# Mutating a minibinder against an IS110 family transposase

The target is an IS110 family transposase from Actinomycetes.

Target sequence: MELLAAQLKRIDKQVVATAKACEYTPVVDALMCLRGIEVTTGFGLAVEIVDWTRFTGPSFASYAGLVPSEQSSGQSRHQGPITKAGSKYAGKLLIEAAWQHKRPYSRPGLRLLWQLNLVAPTTRIRALEGNHRLHHKWEVFDARKKRSVTANTAVARELAGWCWSLAAPLQQNEHGQRGHMNAA

Starting binder: MKTREEKIKEVIQANKNFPNLVGIVLLDLKISGDDSDKAIQDAVDSIKELYRLYIEQLKEALA

Co-folded model of the target and the binder:
Amino acid sequence: MELLAAQLKRIDKQVVATAKACEYTPVVDALMCLRGIEVTTGFGLAVEIVDWTRFTGPSFASYAGLVPSEQSSGQSRHQGPITKAGSKYAGKLLIEAAWQHKRPYSRPGLRLLWQLNLVAPTTRIRALEGNHRLHHKWEVFDARKKRSVTANTAVARELAGWCWSLAAPLQQNEHGQRGHMNAA
Amino acid sequence: MKTREEKIKEVIQANKNFPNLVGIVLLDLKISGDDSDKAIQDAVDSIKELYRLYIEQLKEALA
């Protein structure tokens, strides 16, 4: 049975075309404003998660397997046996994207400027904040000579929170909860 | 075969958001919180590069 391999191959071939004209396009466009998230990664996250409003920033990071389990569990102890409560795929994508925040960053490059122009002002501000904070986090770890793999996991955890903060508000507005005119 | 006028219209349309891109460079400088001479010069250099690219597109359309 090769269903998964075939689906991944189709996604790879159609990512650009589909990302421009599907229900996930607003989320993909928003996620691509974060360094390390190009169309393939943005689309992969969007289709893996579908509904971002079911999370908070921390709970999404935990869902992606990026939070140490003892802290993410709190008091409740672990859920039932043999439960697959997360997405290793989302975690892998975020871990890979997090490495890109290590590269020097002082200003958005041309590709990022065009991408930022595609999104709403509130999304734009959040993405610019995220890119600066994620790179600063790498600078702090490098100055403290933290092991790169450990540092990257910590950056990926924060990146997950930024992804959530870009995606979830778009889906709340699409459901009409706060996208309607606010009461004066 | 496109006329010169059609090529120019296409370049203008493709760059109709140019003021927005300049605004994003300035917004990024504000969000960074970095008011050093280097940060300001980097923003100016970004804006100059945006102008250069737009001018090059117009030159190609006029050729």

All structures here are computer models, and every effect on binding is predicted from them rather than measured.

1. The first candidate puts isoleucine in place of Leu53, on the binder's second helix. It is expected to bind about as well as the starting design, which stays the best design so far. Both side chains rest against target Leu110, and they are alike in size and greasiness.

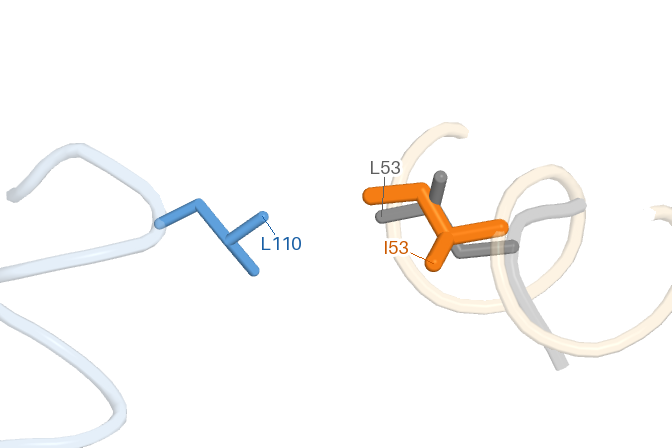
Isoleucine in place of Leu53 beside target Leu110, with the old side chain gray, the new one orange and target residues blue. Only one of the repeated predictions is pictured each time, with dashes for its possible hydrogen bonds; the text goes by what most predictions agree on, which may be fewer bonds.

2. Next come glutamine in place of Ala14, methionine in place of Asn20, histidine in place of Asp28 and tyrosine in place of Leu50. This is expected to be a much weaker binder, and it has no reliable docked position. Asp28, on the first helix, sits against target Pro108 and Leu128 and hydrogen-bonds to target His132. Losing it may matter, though the other mutations could contribute.

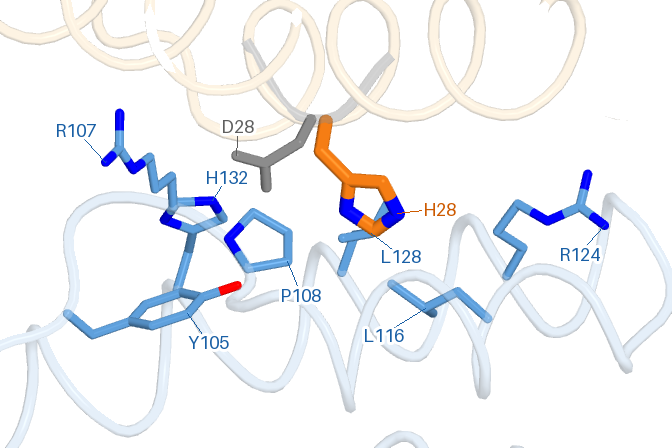
Histidine in place of Asp28, overlaid on the earlier pose near target Pro108, Leu128 and His132.

3. With glutamate in place of Asp28, asparagine in place of Ser32 and valine in place of Asp45, the prediction is a much weaker binder. The model cannot place it with confidence. Asp28 and Ser32 both meet target His132, and longer side chains may fit there poorly even when the charge is preserved.

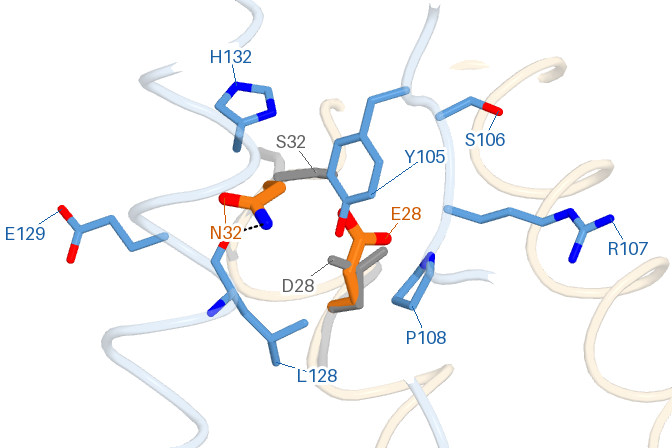
Glutamate in place of Asp28 and asparagine in place of Ser32, near target Leu128 and His132.

4. This candidate has methionine in place of Leu27, glutamine in place of Asp28, asparagine in place of Asp45 and glutamate in place of Leu53. A much weaker binder is expected. Its placement is uncertain, but the mutations alter Leu27's patch on target Arg124, Ile125 and Leu128, remove Asp28's charge and put an acid where leucine met target Leu110.

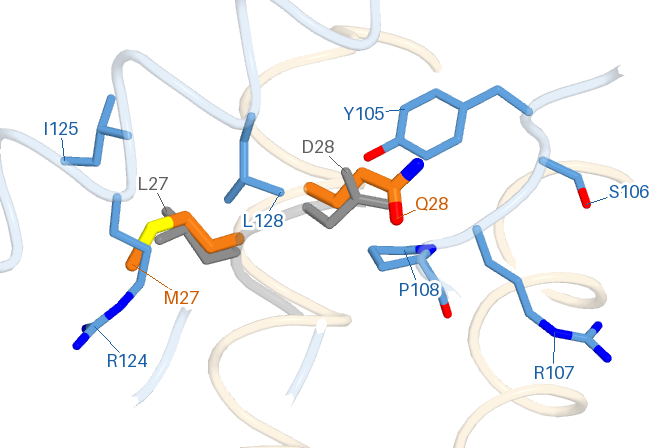
Glutamine in place of Asp28 and methionine in place of Leu27, near target Arg124, Ile125 and Leu128.

5. Tyrosine in place of Leu27, on its own, is expected to make a much weaker binder. No dependable complex emerges. The rigid ring is probably too bulky for the space leucine fills against target Ile125 and Leu128.

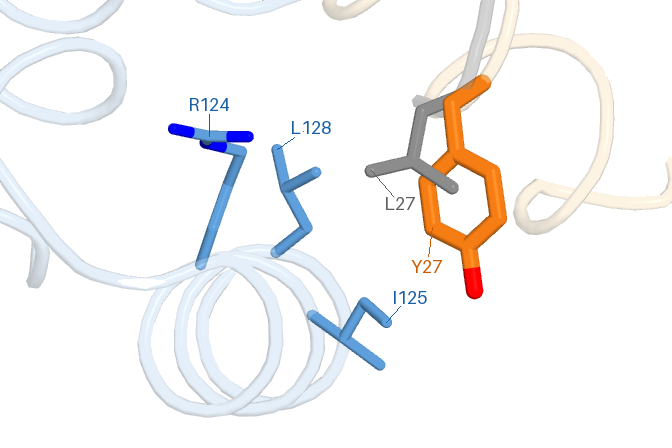
Tyrosine in place of Leu27, with target Arg124, Ile125 and Leu128.

6. Here the mutations are tyrosine in place of Asn17, glutamate in place of Asp28, alanine in place of Ser46 and glycine in place of Leu53. Again the expectation is a much weaker binder, with no settled pose. Asp28 is lengthened once more, while glycine removes the side chain facing target Leu110 and may loosen the helix.

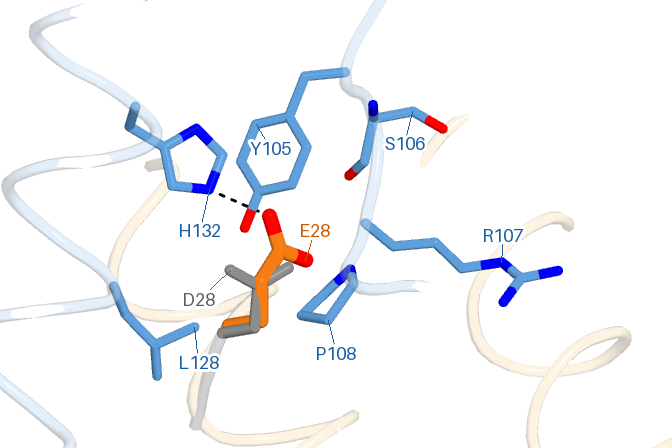
Glutamate in place of Asp28, near target Pro108, Leu128 and His132.

7. Arginine in place of Leu27 is expected to give a weaker binder. It keeps target Ile125 but lets go of target Arg124 and Leu128, and new contacts from the binder's Glu49 and Leu50 to target Leu110 do not compensate. A positive charge probably sits badly on a greasy patch beside another arginine.

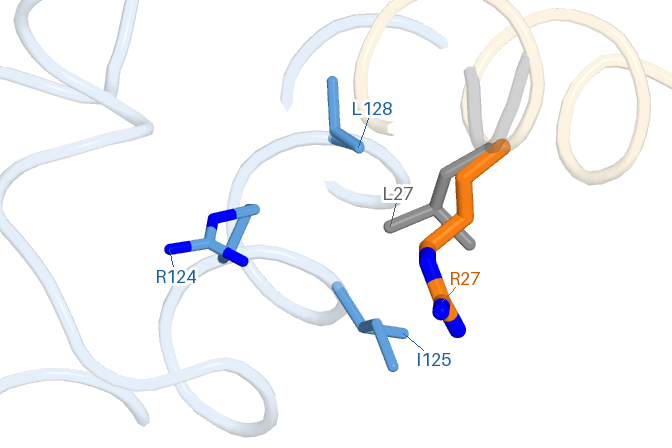
Arginine in place of Leu27, with target Arg124, Ile125 and Leu128.

8. Histidine in place of Asn20, glutamine in place of Asp42 and tryptophan in place of Asp45 together make what is expected to be a much weaker binder. Its docking is unresolved. Asp42 had a backbone-mediated hydrogen bond with target Arg107, and removing two acids from the second helix may reduce its attraction to that arginine.

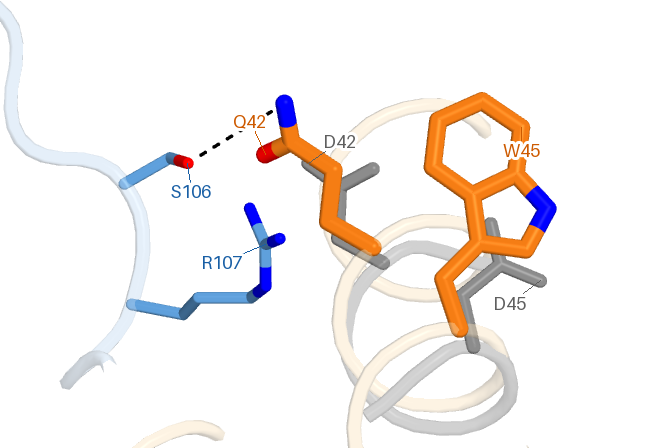
Glutamine in place of Asp42 and tryptophan in place of Asp45, near target Ser106 and Arg107.

9. The next candidate carries lysine in place of Ala14, glycine in place of both Leu21 and Asp28, and aspartate in place of Ser46. It is expected to be a much weaker binder and finds no convincing pose. Leu21 normally covers target Leu113, Trp114 and Asn117, so the glycines strip away well-connected side chains and may also destabilize the first helix.

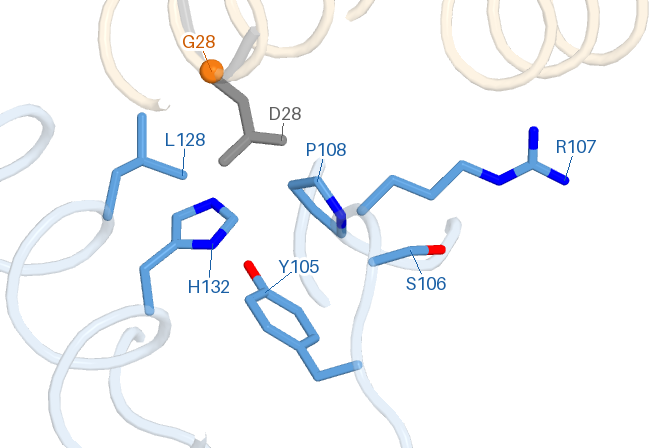
Glycine in place of Asp28, overlaid on the earlier pose near target Pro108, Leu128 and His132.

10. With aspartate in place of Asn17, glutamate in place of Gly23 and threonine in place of Ser46, a stronger binder is expected. This becomes the best design so far. Where Asn17 only grazed target Asn117, Asp17 hydrogen-bonds to it, and Thr46 adds a hydrogen bond to target Arg107. Glu23 has no lasting target contact but may steady the helix better than glycine. Meanwhile the binder's Glu49 and Leu50 reach target Leu110, Leu50 leaves target Leu113, and Asp28 lies less snugly on target His132. The mutations' separate shares are unknown.

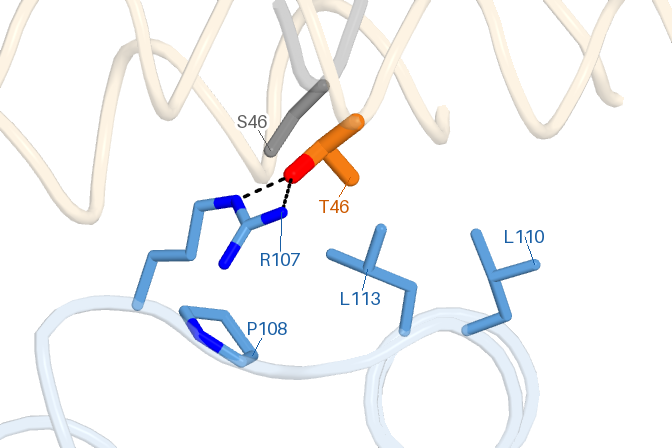
Threonine in place of Ser46, with target Arg107, Pro108, Leu110 and Leu113.

11. Tryptophan in place of Asp28 is expected to be a much weaker binder than the new best design so far. The ring lies along target Ser106, Arg107 and Pro108, giving up target Leu128 and the hydrogen bond to His132. This lone mutation suggests that bulk cannot substitute for aspartate's compact, polar fit.

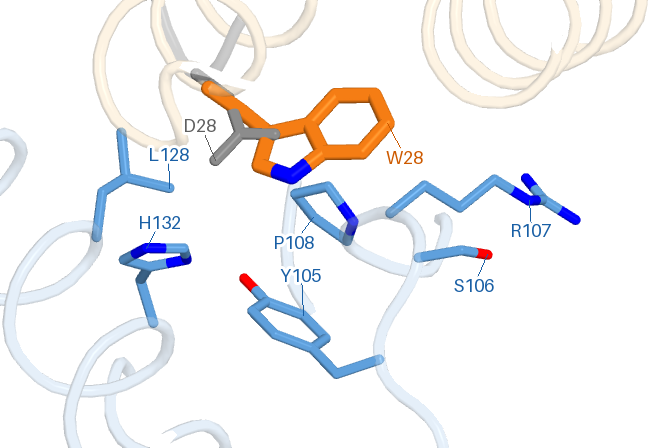
Tryptophan in place of Asp28, with target Ser106, Arg107, Pro108, Leu128 and His132.

12. Serine in place of Asp17, glutamine in place of both Leu21 and Glu49, and histidine in place of Asp42 yield a candidate expected to be a much weaker binder. No trustworthy pose is found. Plausible causes include a polar group against target Trp114 and the loss of the aspartates that partner target Asn117 and Arg107.

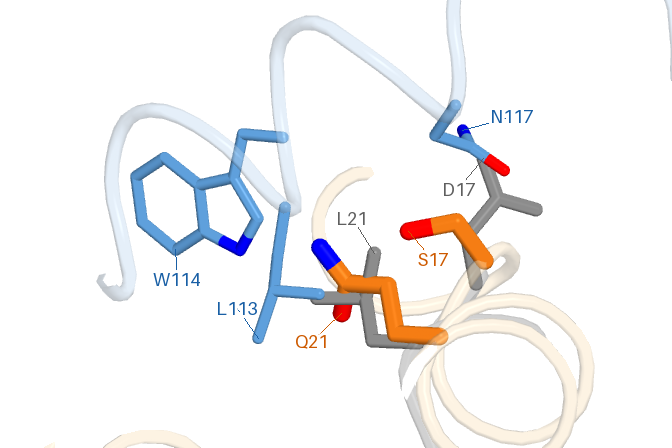
Glutamine in place of Leu21 and serine in place of Asp17, near target Leu113, Trp114 and Asn117.

13. For threonine in place of Asn15, the prediction is a stronger binder, and the mutation is carried forward. Asn15 only brushed target Trp114, and Thr15 makes no consistent contact, so the effect seems indirect. The binder's Asp17 now leans on target Trp114 while keeping its hydrogen bond to Asn117. Asp28 settles back against target His132, and Leu53 eases off target Leu110.

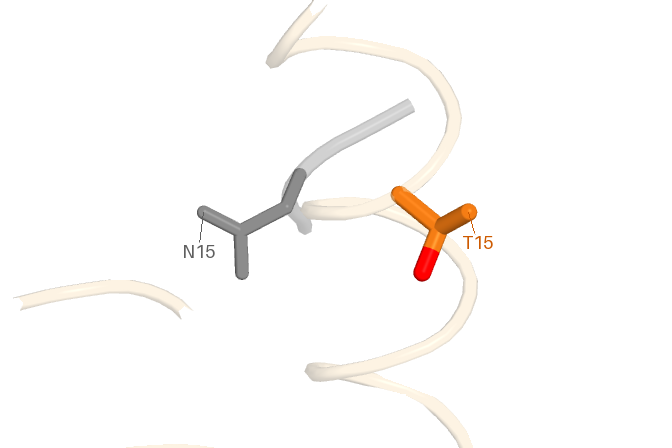
Threonine in place of Asn15, with the old binder overlaid on the new pose and no target residue near enough to draw.

14. Glutamate in place of Leu21, glutamine in place of Asp28 and tyrosine in place of Ser32 are expected to produce a much weaker binder. The model cannot settle on a complex. A charge at the greasy patch of target Leu113 and Trp114 could be costly, as could larger side chains beside target His132.

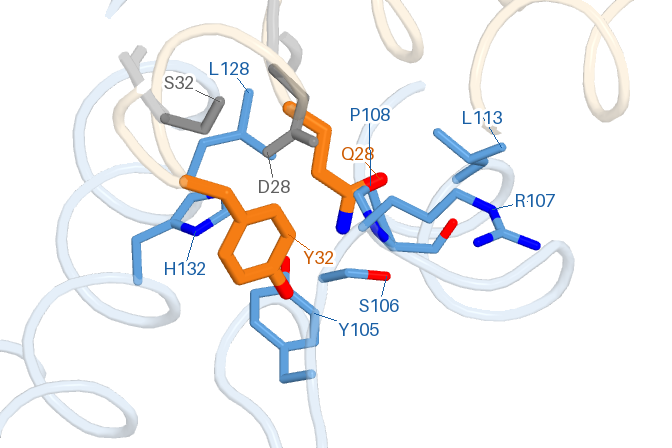
Glutamine in place of Asp28 and tyrosine in place of Ser32, overlaid on the earlier pose near target Pro108, Leu128 and His132.

15. This candidate combines glutamate in place of Asp17, valine in place of Ile31, arginine in place of Ser32 and threonine in place of Asp42. It is expected to be a much weaker binder. Glu17 preserves the old contacts, and Arg32 adds a hydrogen bond to the backbone of target Ser106. However, the shorter Val31 no longer reaches target Ile125, Thr42 cannot form Asp42's salt bridge with target Arg107, and the binder's Glu49 leaves target Leu110. These losses may outweigh the gain.

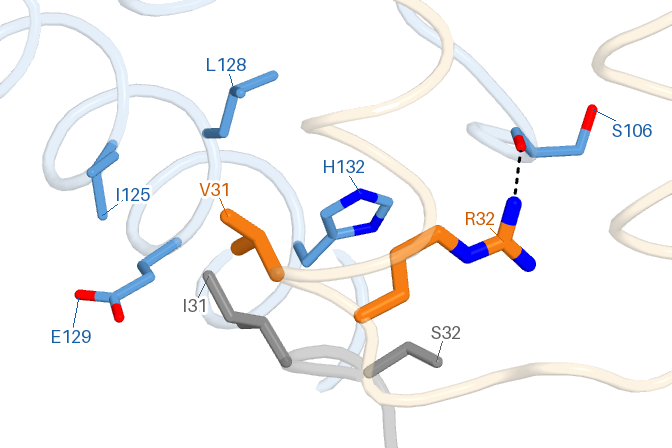
Valine in place of Ile31 and arginine in place of Ser32, with target Ser106, Ile125, Leu128, Glu129 and His132.

16. A candidate with valine in place of Ile24, methionine in place of Leu27 and alanine in place of Asp42 is expected to be a much weaker binder. Val24 keeps target Leu113, Leu116 and Arg124 but loses Asn117. Met27 slips off target Ile125, and Ala42 gives up the salt bridge to target Arg107. Each mutation thins the interface, so none can be singled out.

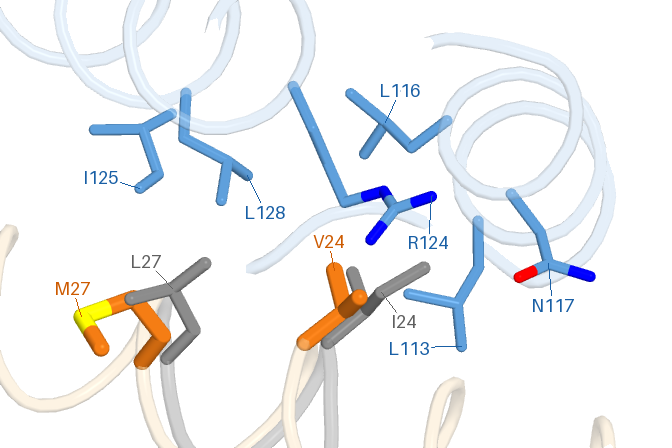
Valine in place of Ile24 and methionine in place of Leu27, with target Leu113, Leu116, Asn117, Arg124, Ile125 and Leu128.

17. Glutamine in place of Glu6, isoleucine in place of Val11, glutamate in place of Arg52 and valine in place of Leu53 give what is expected to be a stronger binder. All are kept. Val53 lightly touches target Trp114 as well as Leu110, while the other mutated residues have no regular target contact. The contacts do little to explain this gain.

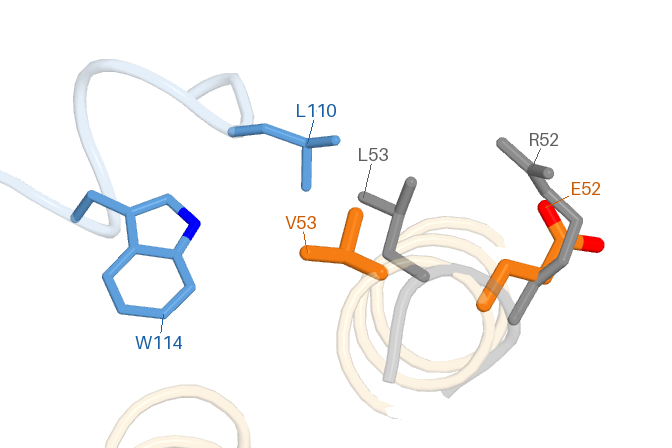
Valine in place of Leu53 and glutamate in place of Arg52, with target Leu110 and Trp114.

The best design overall carries the mutations of candidates 10, 13 and 17. Its modelled interface is confident, and it is expected to be a much stronger binder than the starting design.

Final binder: MKTREQKIKEIIQATKDFPNLVEIVLLDLKISGDDSDKAIQDAVDTIKELYEVYIEQLKEALA

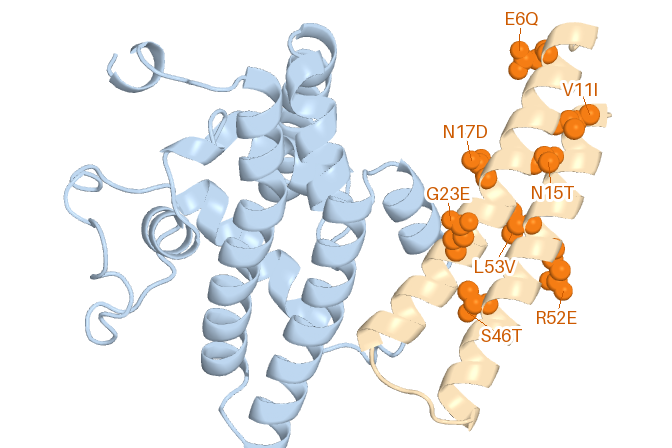
The final complex, with the target pale blue, the binder pale orange and side chains that differ from the start as orange spheres.

The predictions favor a binder whose first helix lays aliphatic side chains along the target: Leu21 on Leu113 and Trp114, Ile24 on Leu113 and Leu116, Val25 on Leu113, and Leu27 and Ile31 on Ile125 and Leu128. On the second helix, Leu50 covers target Leu110 and Leu113, while position 53 accepts leucine, isoleucine or valine.

Around this core, they favor compact polar residues: Asp17 for target Asn117, Asp28 and Ser32 for target His132, and Asp42 and Thr46 for target Arg107.

The clearest things to avoid are an aromatic ring or positive charge at binder position 27 and tryptophan at 28, each tested alone. Every candidate that replaced Leu21, Asp28, Ser32 or Asp42, or shortened Ile24 or Ile31, is also predicted to bind much more weakly, though nearly all carried several mutations. The predicted gains came from leaving those residues intact and adjusting positions at the rim of the interface or beyond it.